Side-chain substitutions at the interface between a minibinder and an ATP/GTP-binding protein

The target is an ATP/GTP-binding protein, or possibly one domain of it. The site is formed by several helices and neighbouring loops, and contains acidic, aromatic and aliphatic side chains.

Target sequence: MGSEQGNSTGETPLESPAMNIIRPSLSRTPGDSRPVVVMTCGIAGAGKSTLAKNIVRELPNFVRLSADGEVFKKYGLFAIDYPAEKYEEYLDEAADLVRNELVRLLRDEPDKDIVLDLSFWNKEYRDEYKALVDAAKARWVLVFLEANKETLWGRIQSRRAKRDGAALGDAERNGDSAYDISEEVFEMYWGGFERPEGEGEVVVQAA

The starting design is a helical minibinder of 72 residues: MERQRIRRQVFKLLRAFLRDPGSEDKARAAREYGEKHLLPPGQRFLRRIIRKGAAATDEDVGGFFGFLYGLA

This is the structural model for those sequences.
């Protein structure tokens, strides 16, 4: 029987231009051999996880760290495999794990580069991680994935439908996002998103 | 200070309020702590959840925590 080719070309081609734009910033040079820490910035639907996975695929020295991925790995899917009221506790635990693994990698495995598959959509959290990277004598690169509101919401709705299918017995589950965003929460994220400006960010279009 | 301590204290105060949403003292404690320690977008998000009280959904609360950790 013919298996349908699980075609993700829409995702891969959308991220190829972004890789071309950011790749020069991700290379170590003879004059700067510090570990590189990519900080992805954007709200849900911007393509952060896809970009992070493409970085690891094309640049094998990169390791991807994801707080939602840690929650998924340990506890499963939000509000399906664990009660929704536990999410805050599990996210706090996962944030500690990601932070500790970042520090460990920079200390113990300086030949590795890192992509932080986090949203970094508020300046406070970006500043916190920049300080961690600076203290470790590493170099951060802030990549802002910009897209219009309609595009972001459409991608969130598509992702939610895919996750709900997995929850209803579909064969594939993934942890790219441990939390589904309601339309109301998306509106709060959109209105509260703190776009980087003057932070040295590399801007790419997610649309 | 430590931004993680602030995030954990906000969680604690908000959780106390959500378990007892009729308490004006707990609503005030959470709101005042947020006003002192969070940036305006976080303050607005927190105030919206407090205003919803018992009507606040798990998605509302999860979204706020994701916001505080820079996650989406």

Every structure and binding effect described here is predicted by computation, not measured. Each round applies substitutions to the template, meaning the best design so far, and compares the variant with it. Residues belong to the binder unless marked as the target's.

Round 1 introduces Arg8Pro in helix 1, where the arginine forms salt bridges with target Asp92 and Asp96. The variant ranks lower than the template and cannot be placed reliably on the target. Proline removes the charge pairing and probably distorts the helix too.

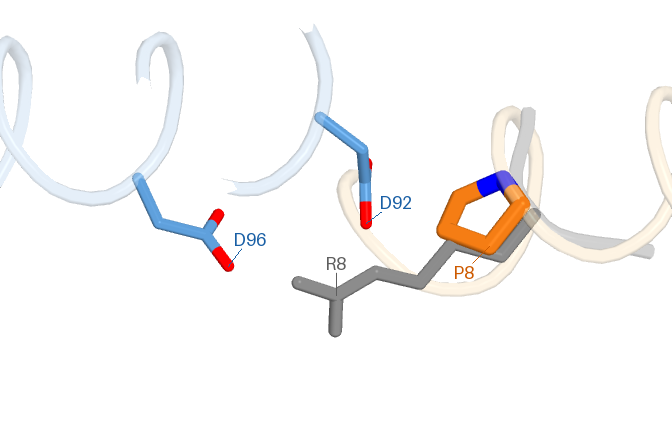
Arg8Pro beside target Asp92 and Asp96, with the old side chain gray, the new one orange and target residues blue. These views use one predicted model apiece and draw its polar contacts as dashes; the text counts only contacts that most of the models share.

Round 2 makes Tyr69Trp in helix 4. The tyrosine rests against target Leu91, Asp92 and Ala95 and hydrogen-bonds to the aspartate. The ranking is essentially unchanged, and the template stays. Tryptophan only grazes target Asp92, Ala95 and Tyr125, so the contacts do not explain why it is tolerated.

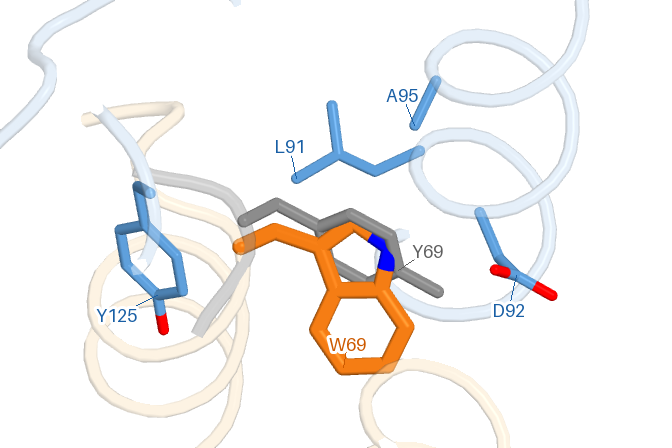
Tyr69Trp with target Leu91, Asp92, Ala95 and Tyr125.

Round 3 pairs Arg8Ile with Ala72Arg, replacing the arginine that bridges target Asp92 and Asp96 and the terminal alanine that lies against target Tyr189. The pair underperforms in silico, and its bound arrangement is uncertain. Lost salt bridges, crowding at the chain end, or both may be responsible.

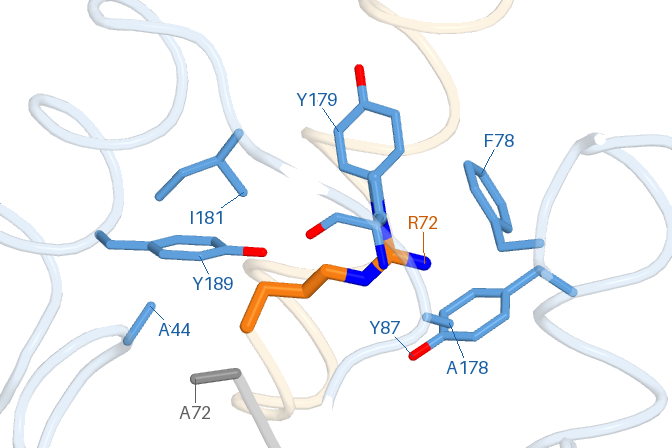
Ala72Arg among target residues including Ala44, Tyr179 and Tyr189.

Round 4 combines Phe11Tyr, Arg15Tyr and Leu71Asn. In helix 1, Phe11 brushes target Glu88 and Arg15 forms a salt bridge with it; in the terminal loop, Leu71 contacts target Ala67, Leu91, Leu118 and Ser119. The variant scores about level with the template and is not kept. Both tyrosines reach target Glu85, Asn71 meets target Asp68, and Arg3 gains a salt bridge to target Glu128. These contacts may offset the lost nonpolar packing.

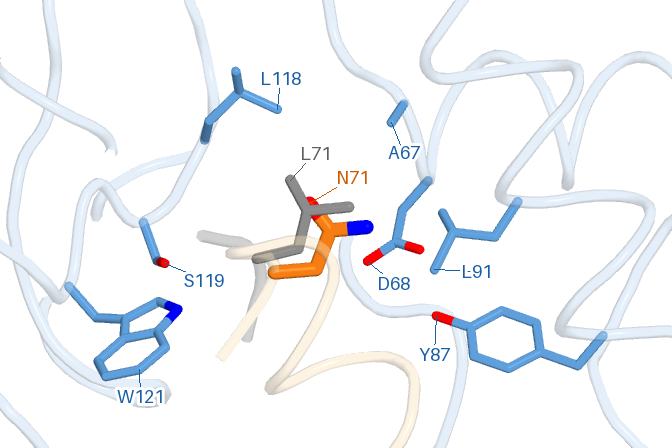
Leu71Asn near target Ala67, Asp68, Leu91 and Leu118.

In round 5, Leu68Val shortens a helix 4 residue that scarcely reaches target Asn122. No appreciable change is predicted, so leucine remains. Valine makes similarly faint contact with target Trp121, suggesting that this side chain contributes little to the interface.

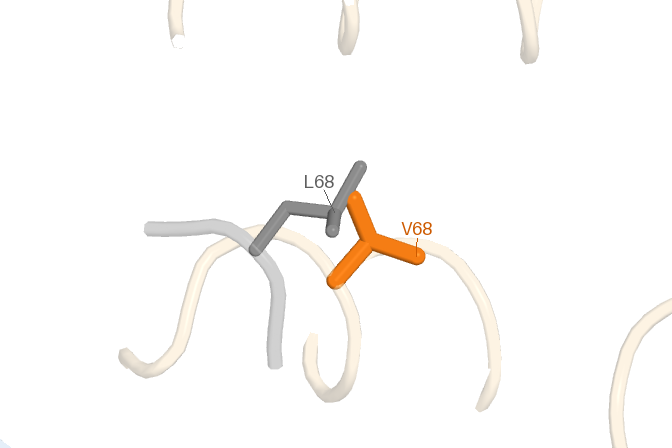
Leu68Val, with no target residue near enough to be drawn.

Round 6 tests Gly62Phe in helix 4, where glycine skims target Tyr87, Tyr179 and Tyr189. The variant ranks alongside the template without replacing it. The ring settles against target Phe78, Ala84 and Tyr179, but Asp58, Tyr69 and Gly70 lose contacts. Accommodating it may cost as much as it contributes.

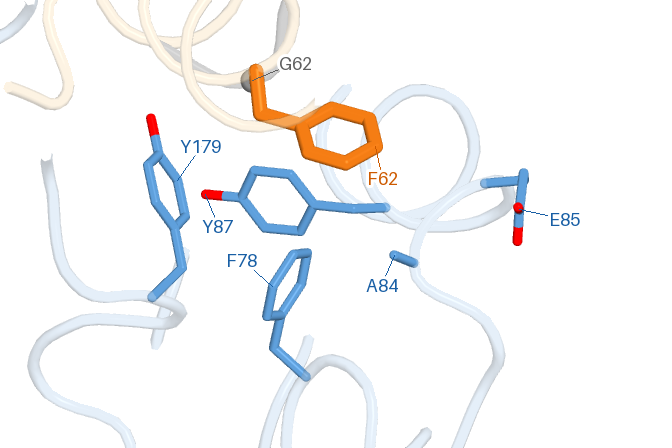
Gly62Phe with target Phe78, Ala84, Tyr87 and Tyr179.

Round 7 makes Arg7Lys in helix 1, at a residue in marginal contact with target Tyr125 and Glu128. The outcome is neutral, and arginine is retained. Lysine still just reaches target Tyr125, consistent with a peripheral position that accepts either basic side chain.

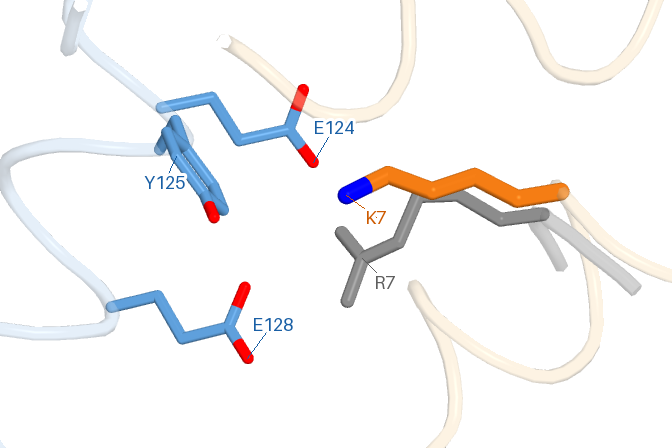
Arg7Lys near target Glu124, Tyr125 and Glu128.

Round 8 introduces Gly62Ala and Gly66Arg in helix 4. Gly62 lightly touches target Tyr87, Tyr179 and Tyr189, as Gly66 does target Leu91, Trp121 and Tyr189. The result is a large predicted gain, and this variant becomes the template. Ala62 fits against target Phe78, Tyr87 and Tyr179. Arg66 lies along the same tyrosines, hydrogen-bonds to target Tyr87 and forms a salt bridge with target Asp68. The side chains probably fill space left empty by glycine, with arginine suiting both the aromatic surroundings and the acid. Replacing flexible glycines may also steady the helix, but the share of each substitution is unresolved.

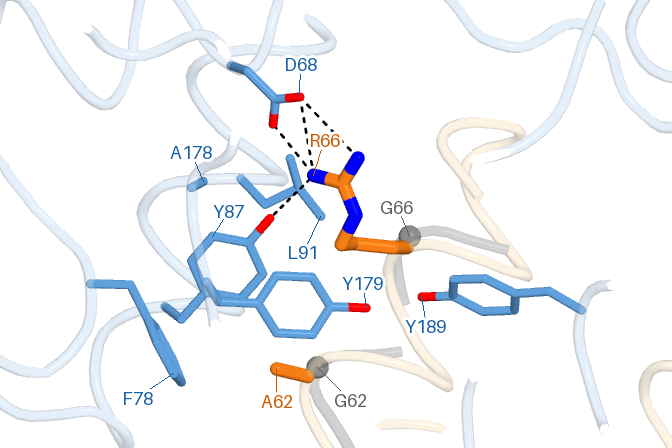
Gly62Ala and Gly66Arg with target Asp68, Phe78, Tyr87 and Tyr179.

Round 9 makes Arg48Met in helix 3, where arginine forms a salt bridge with target Glu184. The variant scores above the template and is carried forward. Methionine lies against target Glu184 and Met188, suggesting that a flexible nonpolar chain is worth more here than an ion pair that must compete with water.

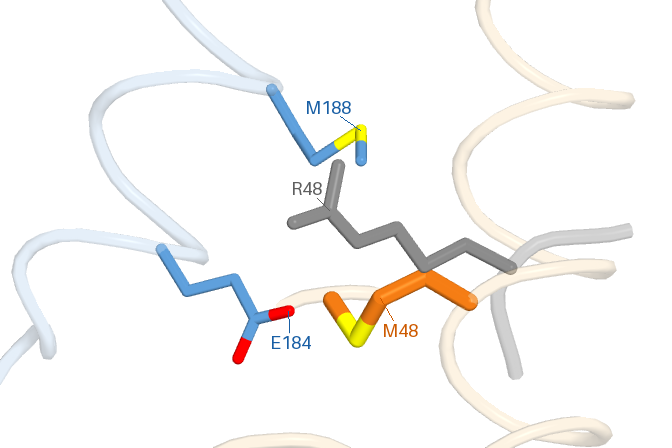
Arg48Met beside target Glu184 and Met188.

Round 10 combines Phe11Asn, Arg15Lys and Phe45Ala. In this template Phe11 rests on target Glu88, Arg15 grazes that region, and Phe45 in helix 3 covers target Val185, Met188 and Tyr189. A predicted loss follows. Asn11 hydrogen-bonds to target Glu88 and Lys15 pairs with its charge, while Ala45 retains only target Met188. Reduced hydrophobic packing plausibly outweighs the polar additions, although no substitution is isolated.

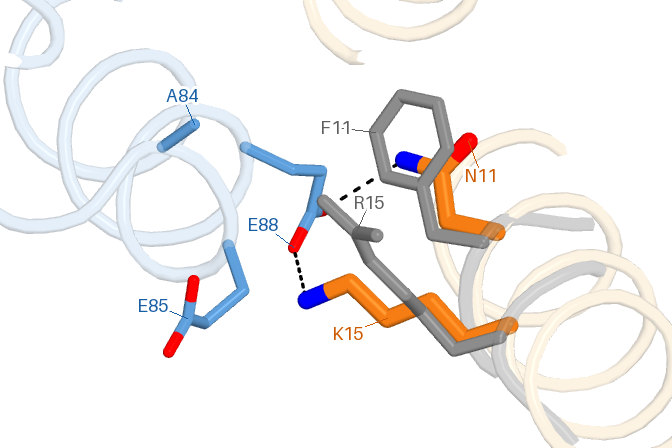
Phe11Asn and Arg15Lys with target Ala84, Glu85 and Glu88.

Round 11 applies Phe45Trp alone to the ring covering target Val185, Met188 and Tyr189. This variant ranks lower. Tryptophan keeps those partners, but Met48 loses contact with target Glu184, so the larger ring may disturb its neighbour's fit.

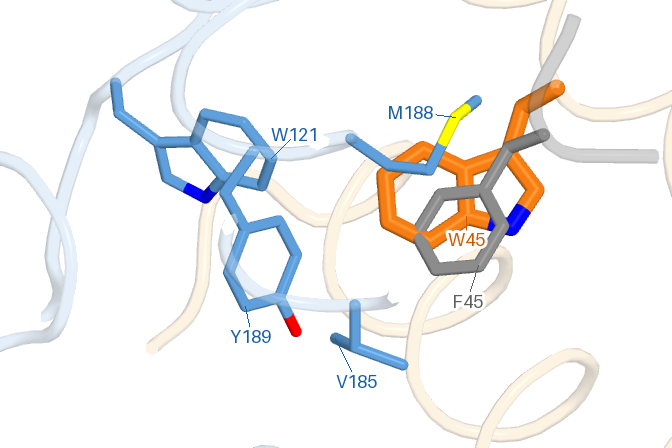
Phe45Trp with target Trp121, Val185, Met188 and Tyr189.

Round 12 pairs Leu39Ser with Pro41Ala. Leu39, in a loop, hardly reaches target Glu124, while Pro41 in helix 3 sits against target Gly192. The two designs score about equally, and the template is kept. Ser39 has no persistent partner and Ala41 only brushes target Gly192, suggesting that neither original side chain is essential in this setting.

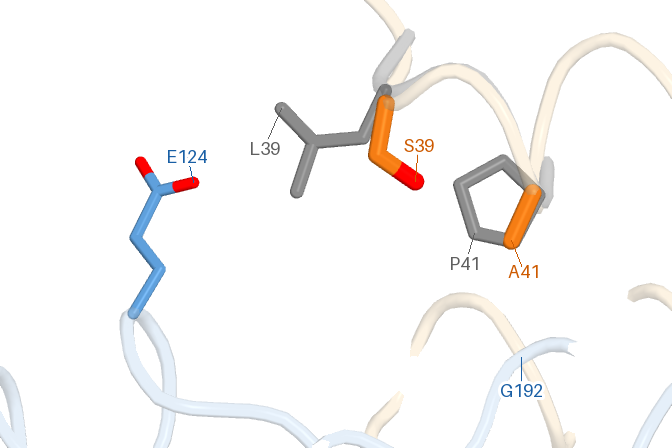
Leu39Ser and Pro41Ala near target Glu124 and Gly192.

Round 13 introduces Lys52Asp, Tyr69Asn and Ala72Ile. Lys52 in helix 3 pairs with target Glu184, and Tyr69 contacts target Leu91, Asp92 and Ala95. Ala72 nestles against target Trp121 and Tyr189, its backbone hydrogen-bonded to that of target Ala44. The variant scores far below the template. Asp52 has no stable contact, Asn69 shifts to target Tyr125, Ile72 merely skims target Asn122 and Glu124, and Leu71 leaves target Ala67 and Leu91. The chain end appears displaced, perhaps by the bulk of isoleucine, though the charge reversal and missing tyrosine could also contribute.

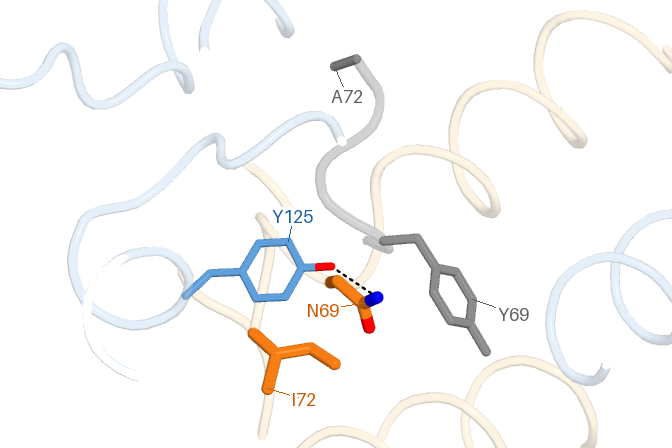
Ala72Ile and Tyr69Asn with target Tyr125, the old binder superimposed on the new pose.

Round 14 makes Phe65Ala in helix 4, where the ring leans on target Glu88. The variant outperforms the template in silico and replaces it. Alanine contacts target Tyr87 as well as Glu88, and Gln4 gains packing against target Asp92. A small, helix-favoring residue may let the surfaces sit together more comfortably than a ring beside an acid does.

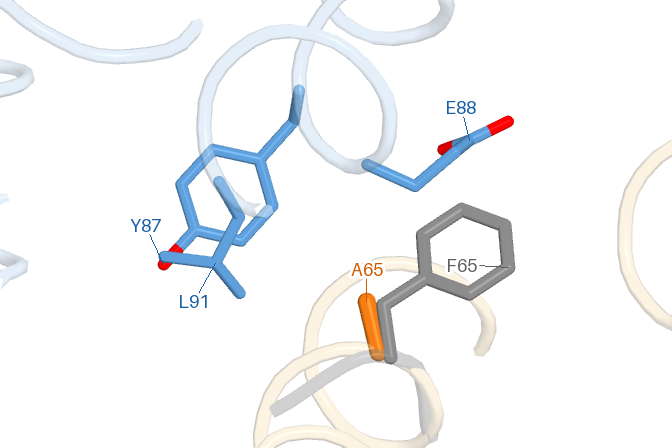
Phe65Ala with target Tyr87, Glu88 and Leu91.

Round 15 combines Arg7Glu and Arg66Met. Arg7 now hydrogen-bonds to target Tyr125, while Arg66 pairs with target Asp68 and hydrogen-bonds to target Tyr87 and Tyr179. Together the substitutions give a predicted loss. Glu7 preserves the hydrogen bond; Met66 lies against target Tyr87, Leu91 and Tyr179 without arginine's polar interactions. Filling position 66 may therefore be insufficient, although adding negative charge at position 7, near target acids, could also be costly.

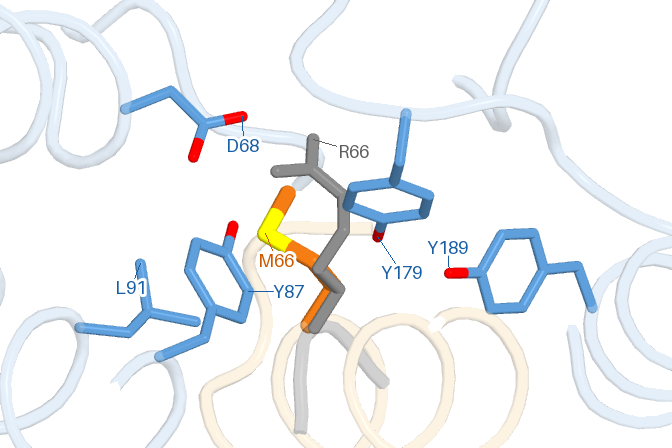
Arg66Met with target Asp68, Tyr87, Leu91 and Tyr179.

Round 16 tests Arg8Asn, Pro41Gln and Asp58Thr. Arg8 forms a salt bridge with target Asp92, Pro41 touches target Gly192, and Asp58 in helix 4 touches target Ala84. The combination ranks lower. Gln41 adds contact with target Trp121 and a hydrogen bond to target Glu194, Thr58 keeps the existing contact, and Asn8 scarcely reaches target Asp92. The missing salt bridge is a plausible cause, consistent with the earlier replacements of Arg8.

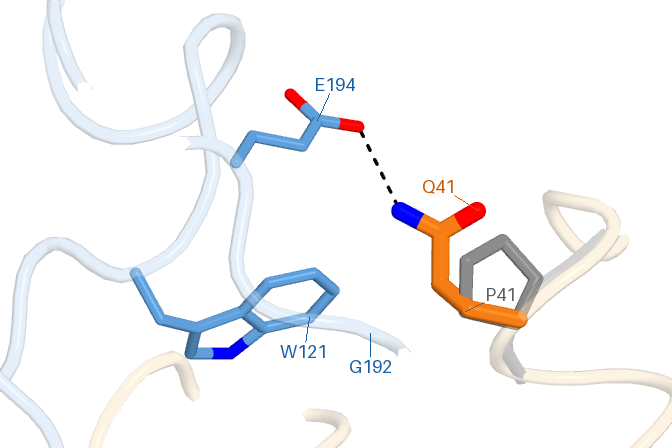
Pro41Gln with target Trp121, Gly192 and Glu194.

Round 17 introduces Met1Asn, Pro41Ala and Gly42Gln. Pro41 rests on target Gly192, whereas the terminal Met1 and Gly42 in helix 3 have no lasting target contact. The variant ranks higher and becomes the template. Asn1 remains unengaged, but Ala41, Gln42 and the unchanged Leu39 gather around target Trp121, with Leu39 also reaching target Asn122. Better coverage of this ring probably helps. Pro41Ala was part of a neutral pair in round 12, so the benefit may depend on Gln42 or on the combination.

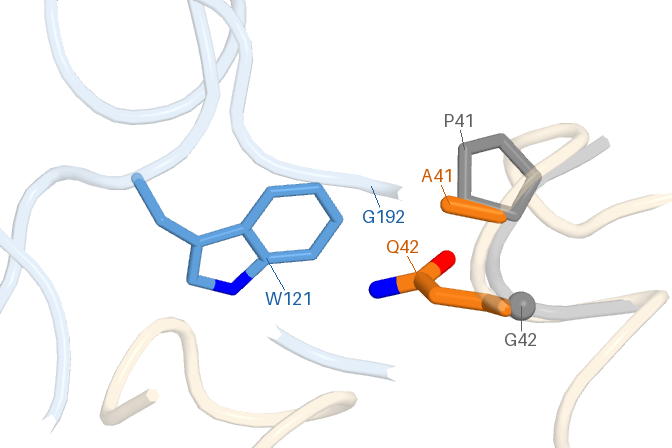
Pro41Ala and Gly42Gln beside target Trp121 and Gly192.

Round 18 pairs Gln4His with Leu39Lys. Gln4 in helix 1 hydrogen-bonds to target Asp92 and Asp96, and Leu39 lies against target Trp121 and Asn122. In silico, the pair underperforms. His4 keeps the hydrogen bonds and Lys39 forms a salt bridge with target Glu194, but Ala41 loses its packing against target Trp121 and Gly192. The new ion pair seems not to repay the loosened packing, though an effect of histidine cannot be excluded.

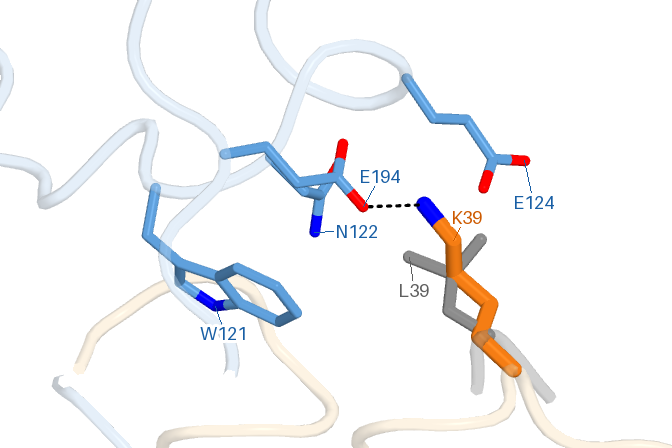
Leu39Lys with target Trp121, Asn122, Glu124 and Glu194.

The best design overall comes from round 17 and ranks far higher than the start. It carries Met1Asn, Pro41Ala, Gly42Gln, Arg48Met, Gly62Ala, Phe65Ala and Gly66Arg, and its interface is predicted with confidence.

Final sequence: NERQRIRRQVFKLLRAFLRDPGSEDKARAAREYGEKHLLPAQQRFLRMIIRKGAAATDEDVAGFARFLYGLA

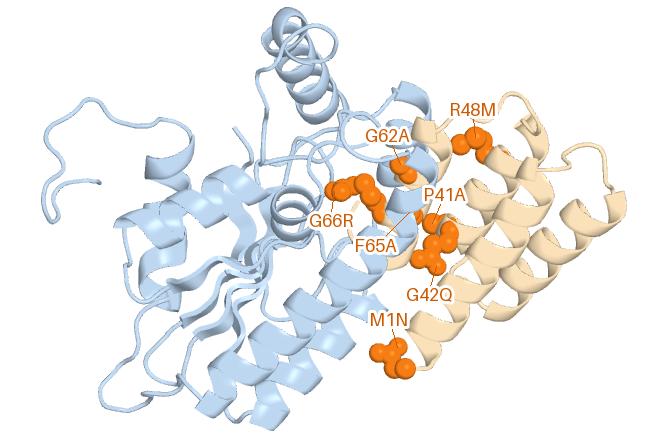
The final complex, with the target pale blue, the binder pale orange and side chains that differ from the start as orange spheres.

Against this target, the predictions favor a helix 4 with small residues at positions 62 and 65 and arginine at 66, lying along target Tyr87 and Tyr179 and reaching target Asp68. Tyr69, Leu71 and a small Ala72 extend this interface, although the first two are replaceable in some variants. In helix 3, the preferred residues are phenylalanine at 45 and methionine at 48, both against target Met188, while Leu39, Ala41 and Gln42 join Phe67 around target Trp121. Basic residues at 8 and 52 complement target Asp92 and Glu184.

The predictions disfavor proline at 8 and tryptophan at 45. With less certainty, because the substitutions come in combinations, they also argue against removing the positive charge at 8, 52 or 66, shrinking Phe45, enlarging Ala72, or trading the packing around target Trp121 for a salt bridge.